The starting design is a 66-residue minibinder that lays two helices and their connecting loop against its target, a PadR family transcriptional regulator from Leucothrix.

Target sequence: MLCIVLGEYKIMENTTYQKWLAQLRKGYLELCVLTVLKQKESSYGFEILQTLEQAGLPINEGTLYPLLNRMFKNGWLTSHWVTPSEGGHPRRHYQLSDDGAELLPSMLDTFQNNQQALDKLRDLK

Starting binder: QRVLTPEEAAVRDQAMNEALEVAERYARAQGREGDFDDMPAGQRVFARAGREYLRLYSEELARRNQ

Backbone model:
């Protein structure tokens, strides 16, 4: 039951909403990362971050890099290091693994089905 | 809204990747390999390492551009 109190209401609503949003975005951001890598074949963390931002999904490095690492540890991504030809620090490029590529169509279908289900619920009489 | 140069982006990417390795070593030492981002202490290790590496590499970049 939501408690409405001046000032405390704003803090409670923002805290509750942020917890909900964080949980919602875990699976959704994984889907988005897999989609980016399907389209680009290979990309590194900062480029992925920029791609997500340009698509309207801003995310900070502190969230994205642990997410990429967990996806790598789960076997959904592979990675390799690329040293720019002009020198400088190498970049860790990620790619879809076979497992990640196999997951993506099912994840996309699930997301689409969930959107359709929500639309039906919003239209209930 | 500030666009980072390629050099600034590379510094941030390197700092984050170094921080990942530190946090992975911490989690492994705790018997929790692969799980640092589900551990409050692991999250703090990652964040602290990220700030430290970002500072060091940003200072290196600033000196190089002198």
């Amino acid at each position: 039951m939501l408690c409405i109190v001046l000032g405390e209401y704003k803090i409670m609503e923002n805290t509750t909403y942020q917890k909900w949003l964080a949980q919602l975005r875990k699976g959704y951001l994984e889907l988005c990362v897999l989609t980016v890598l399907k389209q680009k074949e290979s990309s590194y963390g900062f480029e992925i971050l920029q791609t997500l931002e340009q698509a309207g999904l801003p995310i900070n490095e502190g969230t994205l890099y642990p997410l990429l690492n967990r996806m790598f540890k789960n076997g959904w991504l592979t990675s390799h290091w690329v040293t720019p030809s002009e020198g400088g620090h190498p970049r860790r490029h990620y790619q879809l693994s076979d497992d990640g590529a196999e997951l993506l169509p099912s994840m996309l279908d699930t997301f689409q089905n969930n959107q359709q289900a929500l639309d039906k619920l919003r239209d209930l009489k | 809204q500030r666009v980072l140069t390629p050099e600034e982006a590379a510094v941030r990417d390197q700092a984050m990747n170094e921080a990942l390795e530190v946090a992975e070593r911490y989690a492994r030492a705790q018997g929790r390999e692969g799980d640092f981002d589900d551990m409050p202490a692991g999250q703090r290790v990652f964040a602290r390492a990220g700030r430290e590496y970002l500072r060091l590499y940003s200072e290196e970049l600033a000196r190089r551009n002198q």

The first helix supplies most of the interface. Binder R12 forms a salt bridge with target E61, D13 hydrogen-bonds to target Y65, M16 and L20 rest against that same tyrosine, and E24 reaches target N69 and K73. In the binder's loop, F36 covers target P66, while D37 and D38 pair with target R70. Both chains have an F46: the binder's, on the second helix, meets target G62 and P66, and the target's sits against binder L4 and A9.

All structures and binding effects here are computed predictions that experiments would have to confirm.

The first design makes the mutation Q43->Y on the binder's second helix, where the glutamine has no lasting contact with the target. Predicted affinity is much lower than at the start. The variant cannot be placed reliably on the target, so there are no contacts to explain the drop.

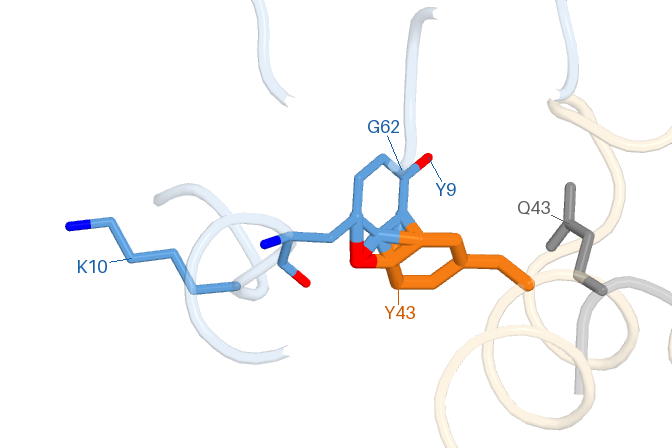
Q43->Y near target Y9, K10 and G62, with the old side chain gray, the new one orange and target residues blue. Throughout, dashed lines are the polar contacts of just the one model drawn; some don't hold up in repeat predictions, and the text doesn't count them.

Next comes A10->Y + L20->I + E33->R. Binder L20 lies against target Y65 and N69, while A10 and E33 only graze target R91 and K73, respectively. Predicted affinity is about the same. The binder shifts, I20 keeps the leucine's partners, and Y10 reaches target P84, H89 and R91. Binder Q14 loses its hydrogen bond to target H89, so gains and losses may cancel.

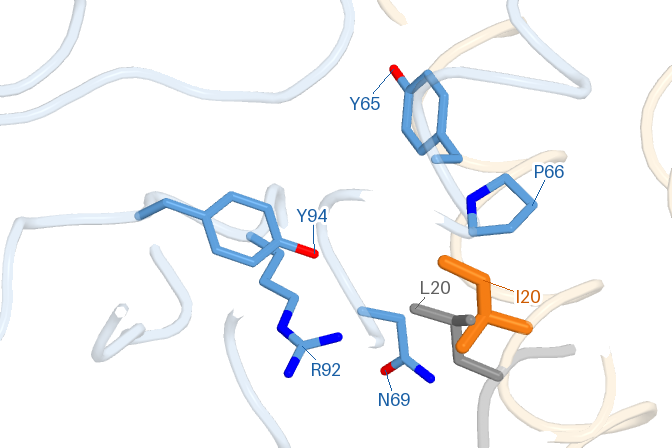
L20->I among target Y65, P66, N69, R92 and Y94.

R44->E reverses a charge on the second helix, at a position with no regular target partner. The design is level with the start by the score. The glutamate finds no partner either, which probably explains the indifference.

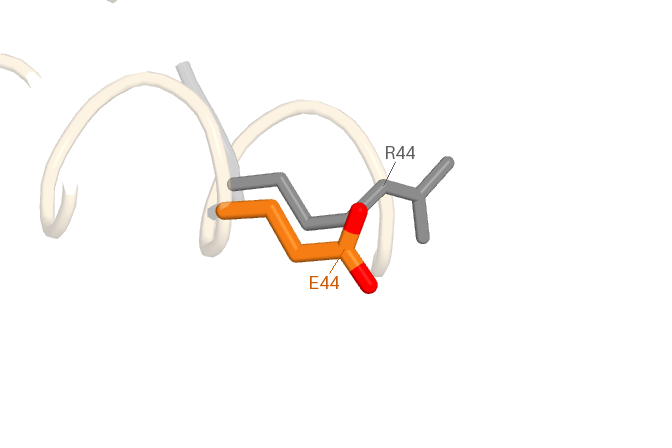
R44->E, with no target residue close enough to draw.

D13->W + F36->L + D37->K changes three interface residues. Binder D13 touches target Y44 and Y65, F36 and D37 both touch target P66, and D37 pairs with target R70. Predicted affinity is far lower, and no dependable binding arrangement emerges. Extra bulk at position 13 and a positive charge facing R70 are plausible problems, but their effects cannot be separated.

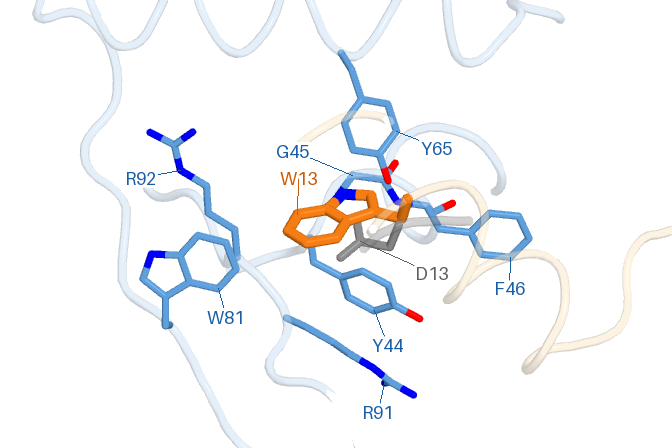
D13->W overlaid on the earlier pose, near target Y44, F46, Y65, W81 and R92.

F36->M replaces just the ring resting on target P66. This design is markedly inferior by the score. Methionine still reaches the proline, and contacts even appear elsewhere, so the contacts alone do not explain it. A flat aromatic face may suit the proline ring better than a flexible chain does.

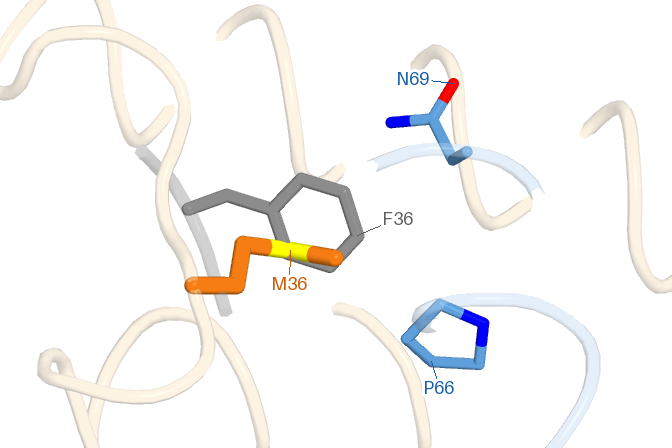
F36->M beside target P66 and N69.

E24->Q neutralizes the glutamate that hydrogen-bonds to target N69 and forms a salt bridge with target K73. The result is a much lower predicted affinity. Glutamine keeps the bond to N69 but lets go of K73, and the binder shifts. Since the two side chains are similar in size, the negative charge near that lysine probably matters.

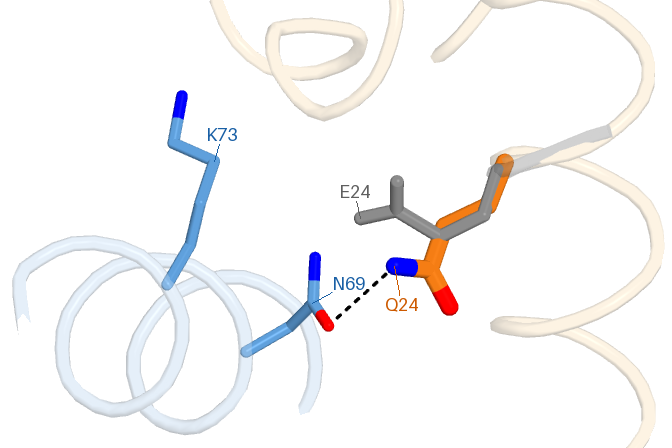
E24->Q beside target N69 and K73.

Still working from the start, the next design is Q14->Y + D35->H + Q43->Y. Binder Q14 hydrogen-bonds to target H89, D35 only brushes target R70, and Q43 has no steady partner. Predicted affinity is higher, and this becomes the current lead.

Binder Y14 now lies against target W81, H89 and P90, a cluster of rings that should suit an aromatic side chain. Y43 touches target G62 and hydrogen-bonds to its backbone, while H35 remains marginal. Binder D13 and N17 also gain hydrogen bonds to target R92. No single mutation can take the credit, but Q43->Y was harmful alone, so its effect appears to depend on the other changes.

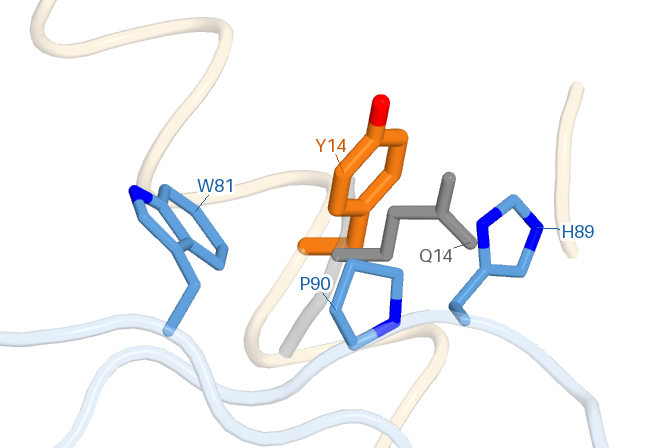
Q14->Y beside target W81, H89 and P90.

On this new background comes R12->Y + Y14->E + L20->F. These positions hold the salt bridge to target E61, the contact with the ring cluster, and the contact with target Y65 and N69. The design is far inferior by the score. The binder sits differently, with Y12 on target W81 and P90, E14 disengaged, and F20 on target Y65, P66 and N69. Losing two anchors together may drive the rearrangement.

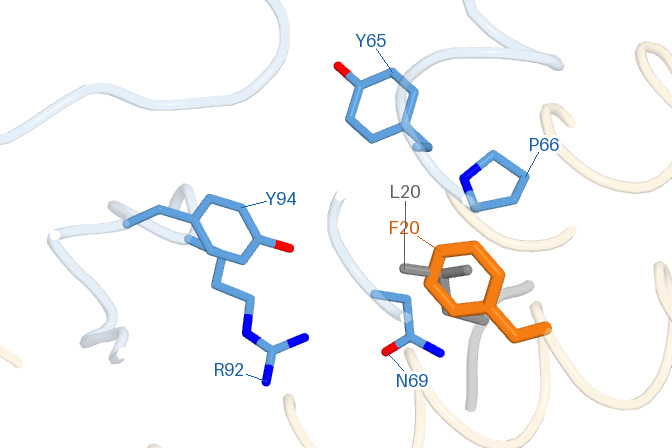
L20->F among target Y65, P66, N69, R92 and Y94.

A9->Q + R12->A + L20->I alters the alanine against target F46, the arginine paired with target E61, and the leucine on target Y65 and N69. Predicted affinity is much lower than the current lead's, with no trustworthy placement. Isoleucine was tolerated in an earlier combination, so suspicion falls more on the other two mutations.

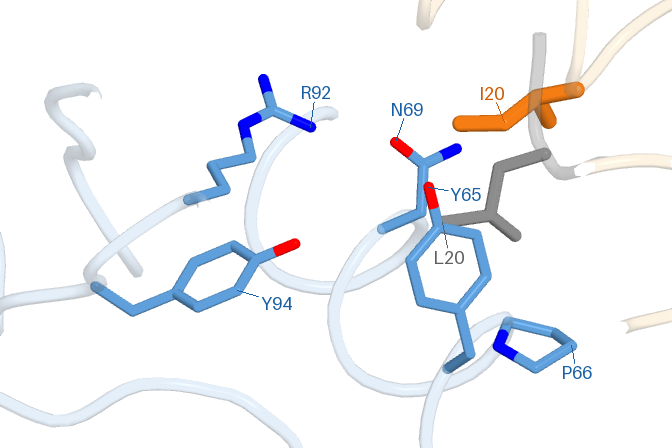
L20->I near target Y65, P66, N69, R92 and Y94.

D13->F replaces an aspartate that touches target Y44 and hydrogen-bonds to target Y65 and the backbone of G45 and R92. By the score it is greatly inferior, and its position on the target is uncertain. Phenylalanine's side chain cannot make those bonds, and both this and the earlier tryptophan suggest a site suited to a small polar group.

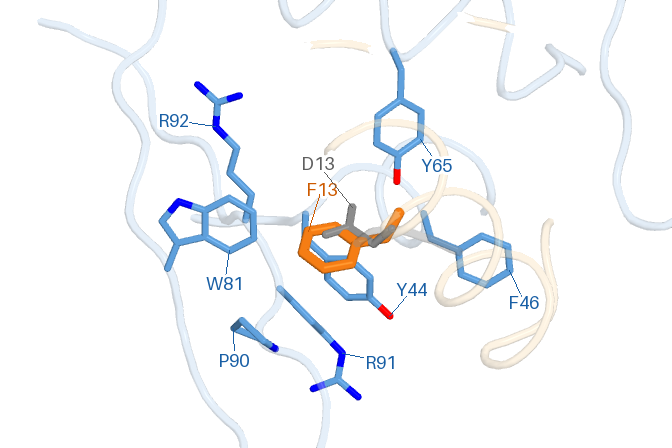
D13->F overlaid on the earlier pose, near target Y44, F46, Y65, W81 and R92.

In Y14->G + G34->P + R51->K, the old tyrosine sits on the target's ring cluster, G34 skims target R70 and K73, and R51 has no stable contact. Predicted affinity is far lower, and the complex has no clear geometry. Glycine removes the ring and tends to weaken helices, while proline restricts the loop, so either could contribute.

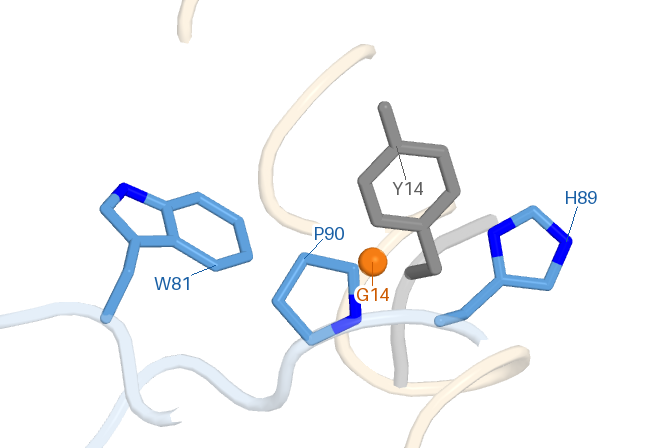
Y14->G overlaid on the earlier pose, beside target W81, H89 and P90.

L20->F, now alone, enlarges the side chain lying against target Y65 and N69. It is much inferior to the current lead by the score. No convincing pose is available to inspect, but this spot may have room for leucine or isoleucine and too little for a ring.

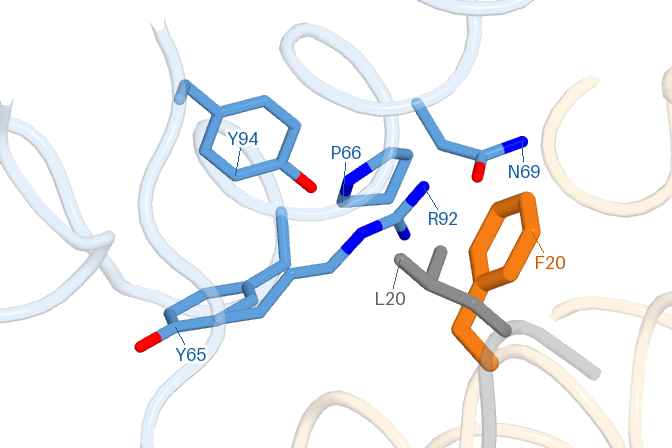
L20->F with target Y65, P66, N69, R92 and Y94.

R12->A on its own trims away the arginine paired with target E61. Predicted affinity is sharply lower. The binder shifts, bringing A12 against target W81 and taking A9 off target F46. The salt bridge likely helps hold the first helix in register.

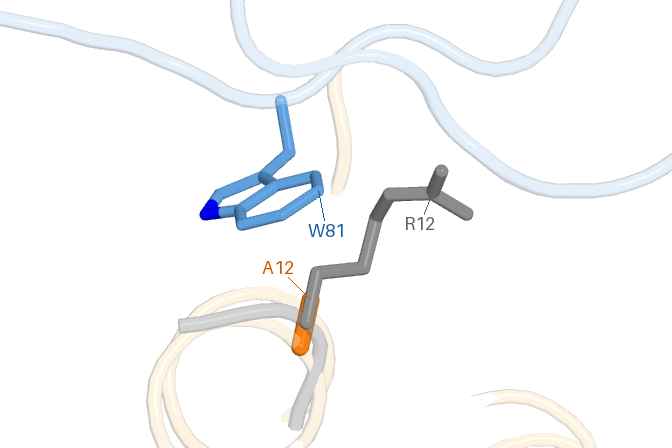
R12->A near target W81, with the old binder overlaid on the new pose.

R32->F changes a loop residue that has no sustained contact with the target. The design is superior by the score and becomes the current lead. F32 makes no steady contact either, but binder H35 now leans on target R70 and hydrogen-bonds to target N74. Binder R28 no longer sits near the like-charged target K73, although E33 loses a salt bridge to that lysine. The benefit seems indirect, perhaps through a resettled loop.

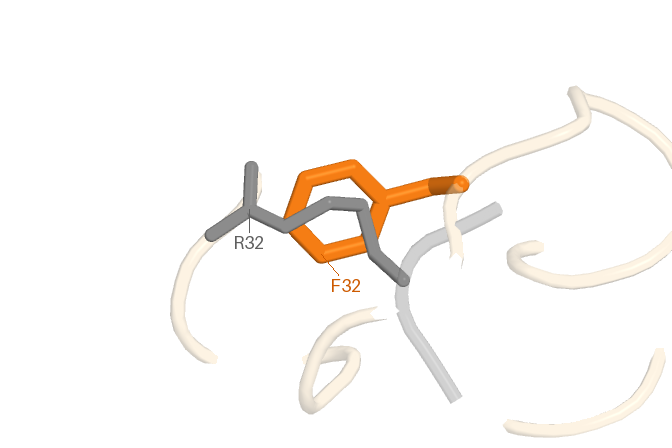
R32->F, with no target residue near enough to show.

Q1->S + A10->L + N17->Y is built on that design. Binder Q1 has no regular partner, A10 touches target R91, and N17 touches target W81 and hydrogen-bonds to target R92. Predicted affinity is much lower. L10 keeps its partner, and Y17 adds target Y65 and Y94 but lacks the hydrogen bond. The binder shifts, and D13 loses its hold on target Y44 and the R92 backbone. The added bulk may disrupt this polar network.

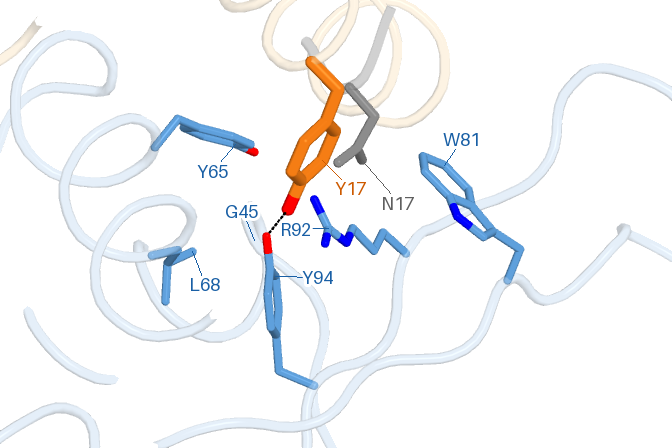
N17->Y among target G45, Y65, L68, W81, R92 and Y94.

F36->W swaps the phenylalanine on target P66 for a larger aromatic. By the score, the result is far inferior. Tryptophan still touches the proline, but binder D37 no longer does, and the hydrogen bonds from E24 to target N69 and from Y43 to target G62 disappear. The bigger ring probably displaces its neighbors.

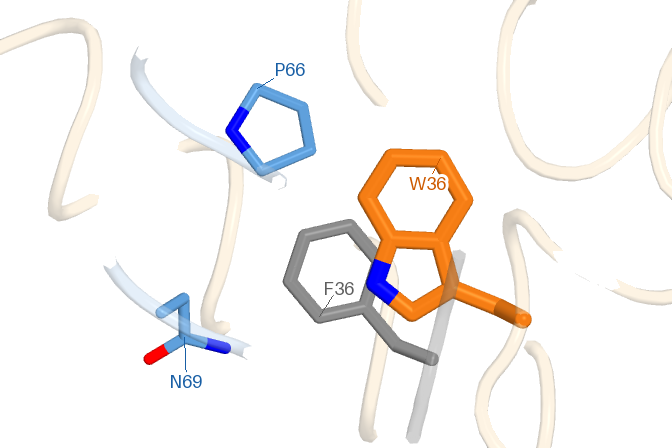
F36->W beside target P66 and N69.

L20->I + F36->A + Y43->W changes the residues on target Y65 and N69, on P66, and on G62, respectively. Predicted affinity is lower by a wide margin. I20 keeps its partners, but A36 falls short of the target, and W43 trades G62 for target M1. Uncovering P66 and losing the backbone hydrogen bond are both likely costs.

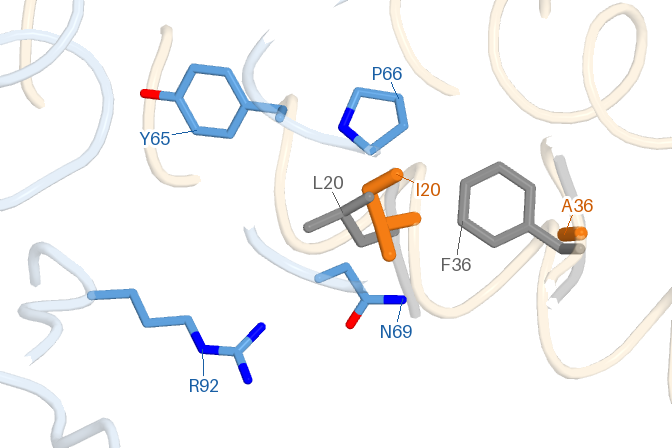
L20->I + F36->A near target Y65, P66, N69 and R92.

N17->Q lengthens by one carbon the amide that meets target W81 and R92. Predicted affinity is essentially unchanged, and the current lead stays. Glutamine preserves the hydrogen bond to R92, adds one to target Y94 and touches target Y65. Its extra flexibility may offset those gains.

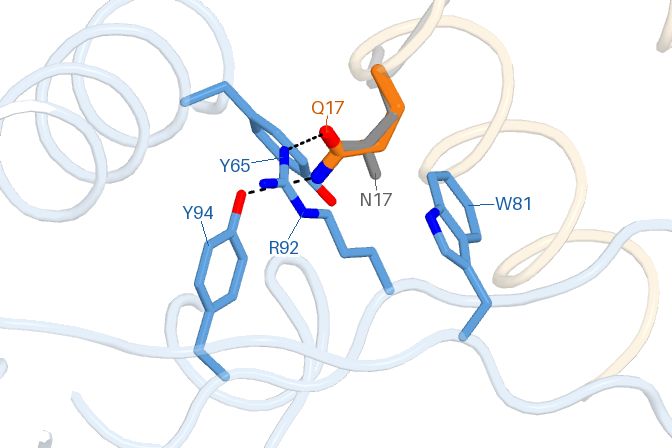
N17->Q among target Y65, W81, R92 and Y94.

E24->Q is now tried on the current lead, where the glutamate hydrogen-bonds to target N69 and rests against target K73. Predicted affinity is much lower, and the binder has no well-defined placement. The charge seems to matter here even without a distinct salt bridge, perhaps through longer-range attraction.

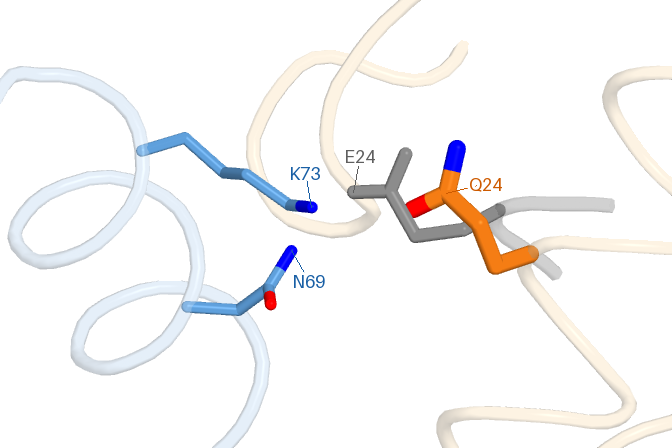
E24->Q overlaid on the earlier pose, beside target N69 and K73.

The best design overall carries Q14->Y + R32->F + D35->H + Q43->Y. Its predicted affinity is higher than the starting design's, and its interface is modelled with confidence.

Final binder: QRVLTPEEAAVRDYAMNEALEVAERYARAQGFEGHFDDMPAGYRVFARAGREYLRLYSEELARRNQ

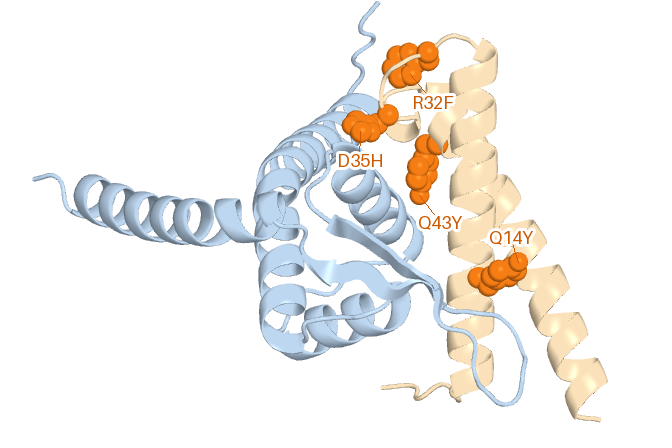
The final complex, with the target pale blue, the binder pale orange and side chains that differ from the start as orange spheres.

Against this target, the predictions favor a first helix held by charged and polar anchors. These are an arginine at binder position 12 for target E61, an aspartate at 13 for target Y65 and the nearby backbone, and a glutamate at 24 for target N69 and K73. Between them, position 17 accepts either amide facing target R92, and position 20 suits a medium aliphatic side chain against target Y65.

Rings are favored at particular places. At binder position 36, phenylalanine on target P66 is far superior by the score to methionine or tryptophan. The best design also sets Y14 on target W81, H89 and P90, Y43 on target G62, and H35 by target R70 and N74, though these three are supported only as a group. Its loop keeps D37 and D38 paired with target R70 and appears to benefit indirectly from F32.

The predictions argue against removing the charges at binder positions 12 and 24, putting aromatic bulk at 13, 20 and possibly 17, or installing Y43 alone. Extra contacts are no guarantee of higher predicted affinity, and the favored designs add them while keeping the existing anchors in place.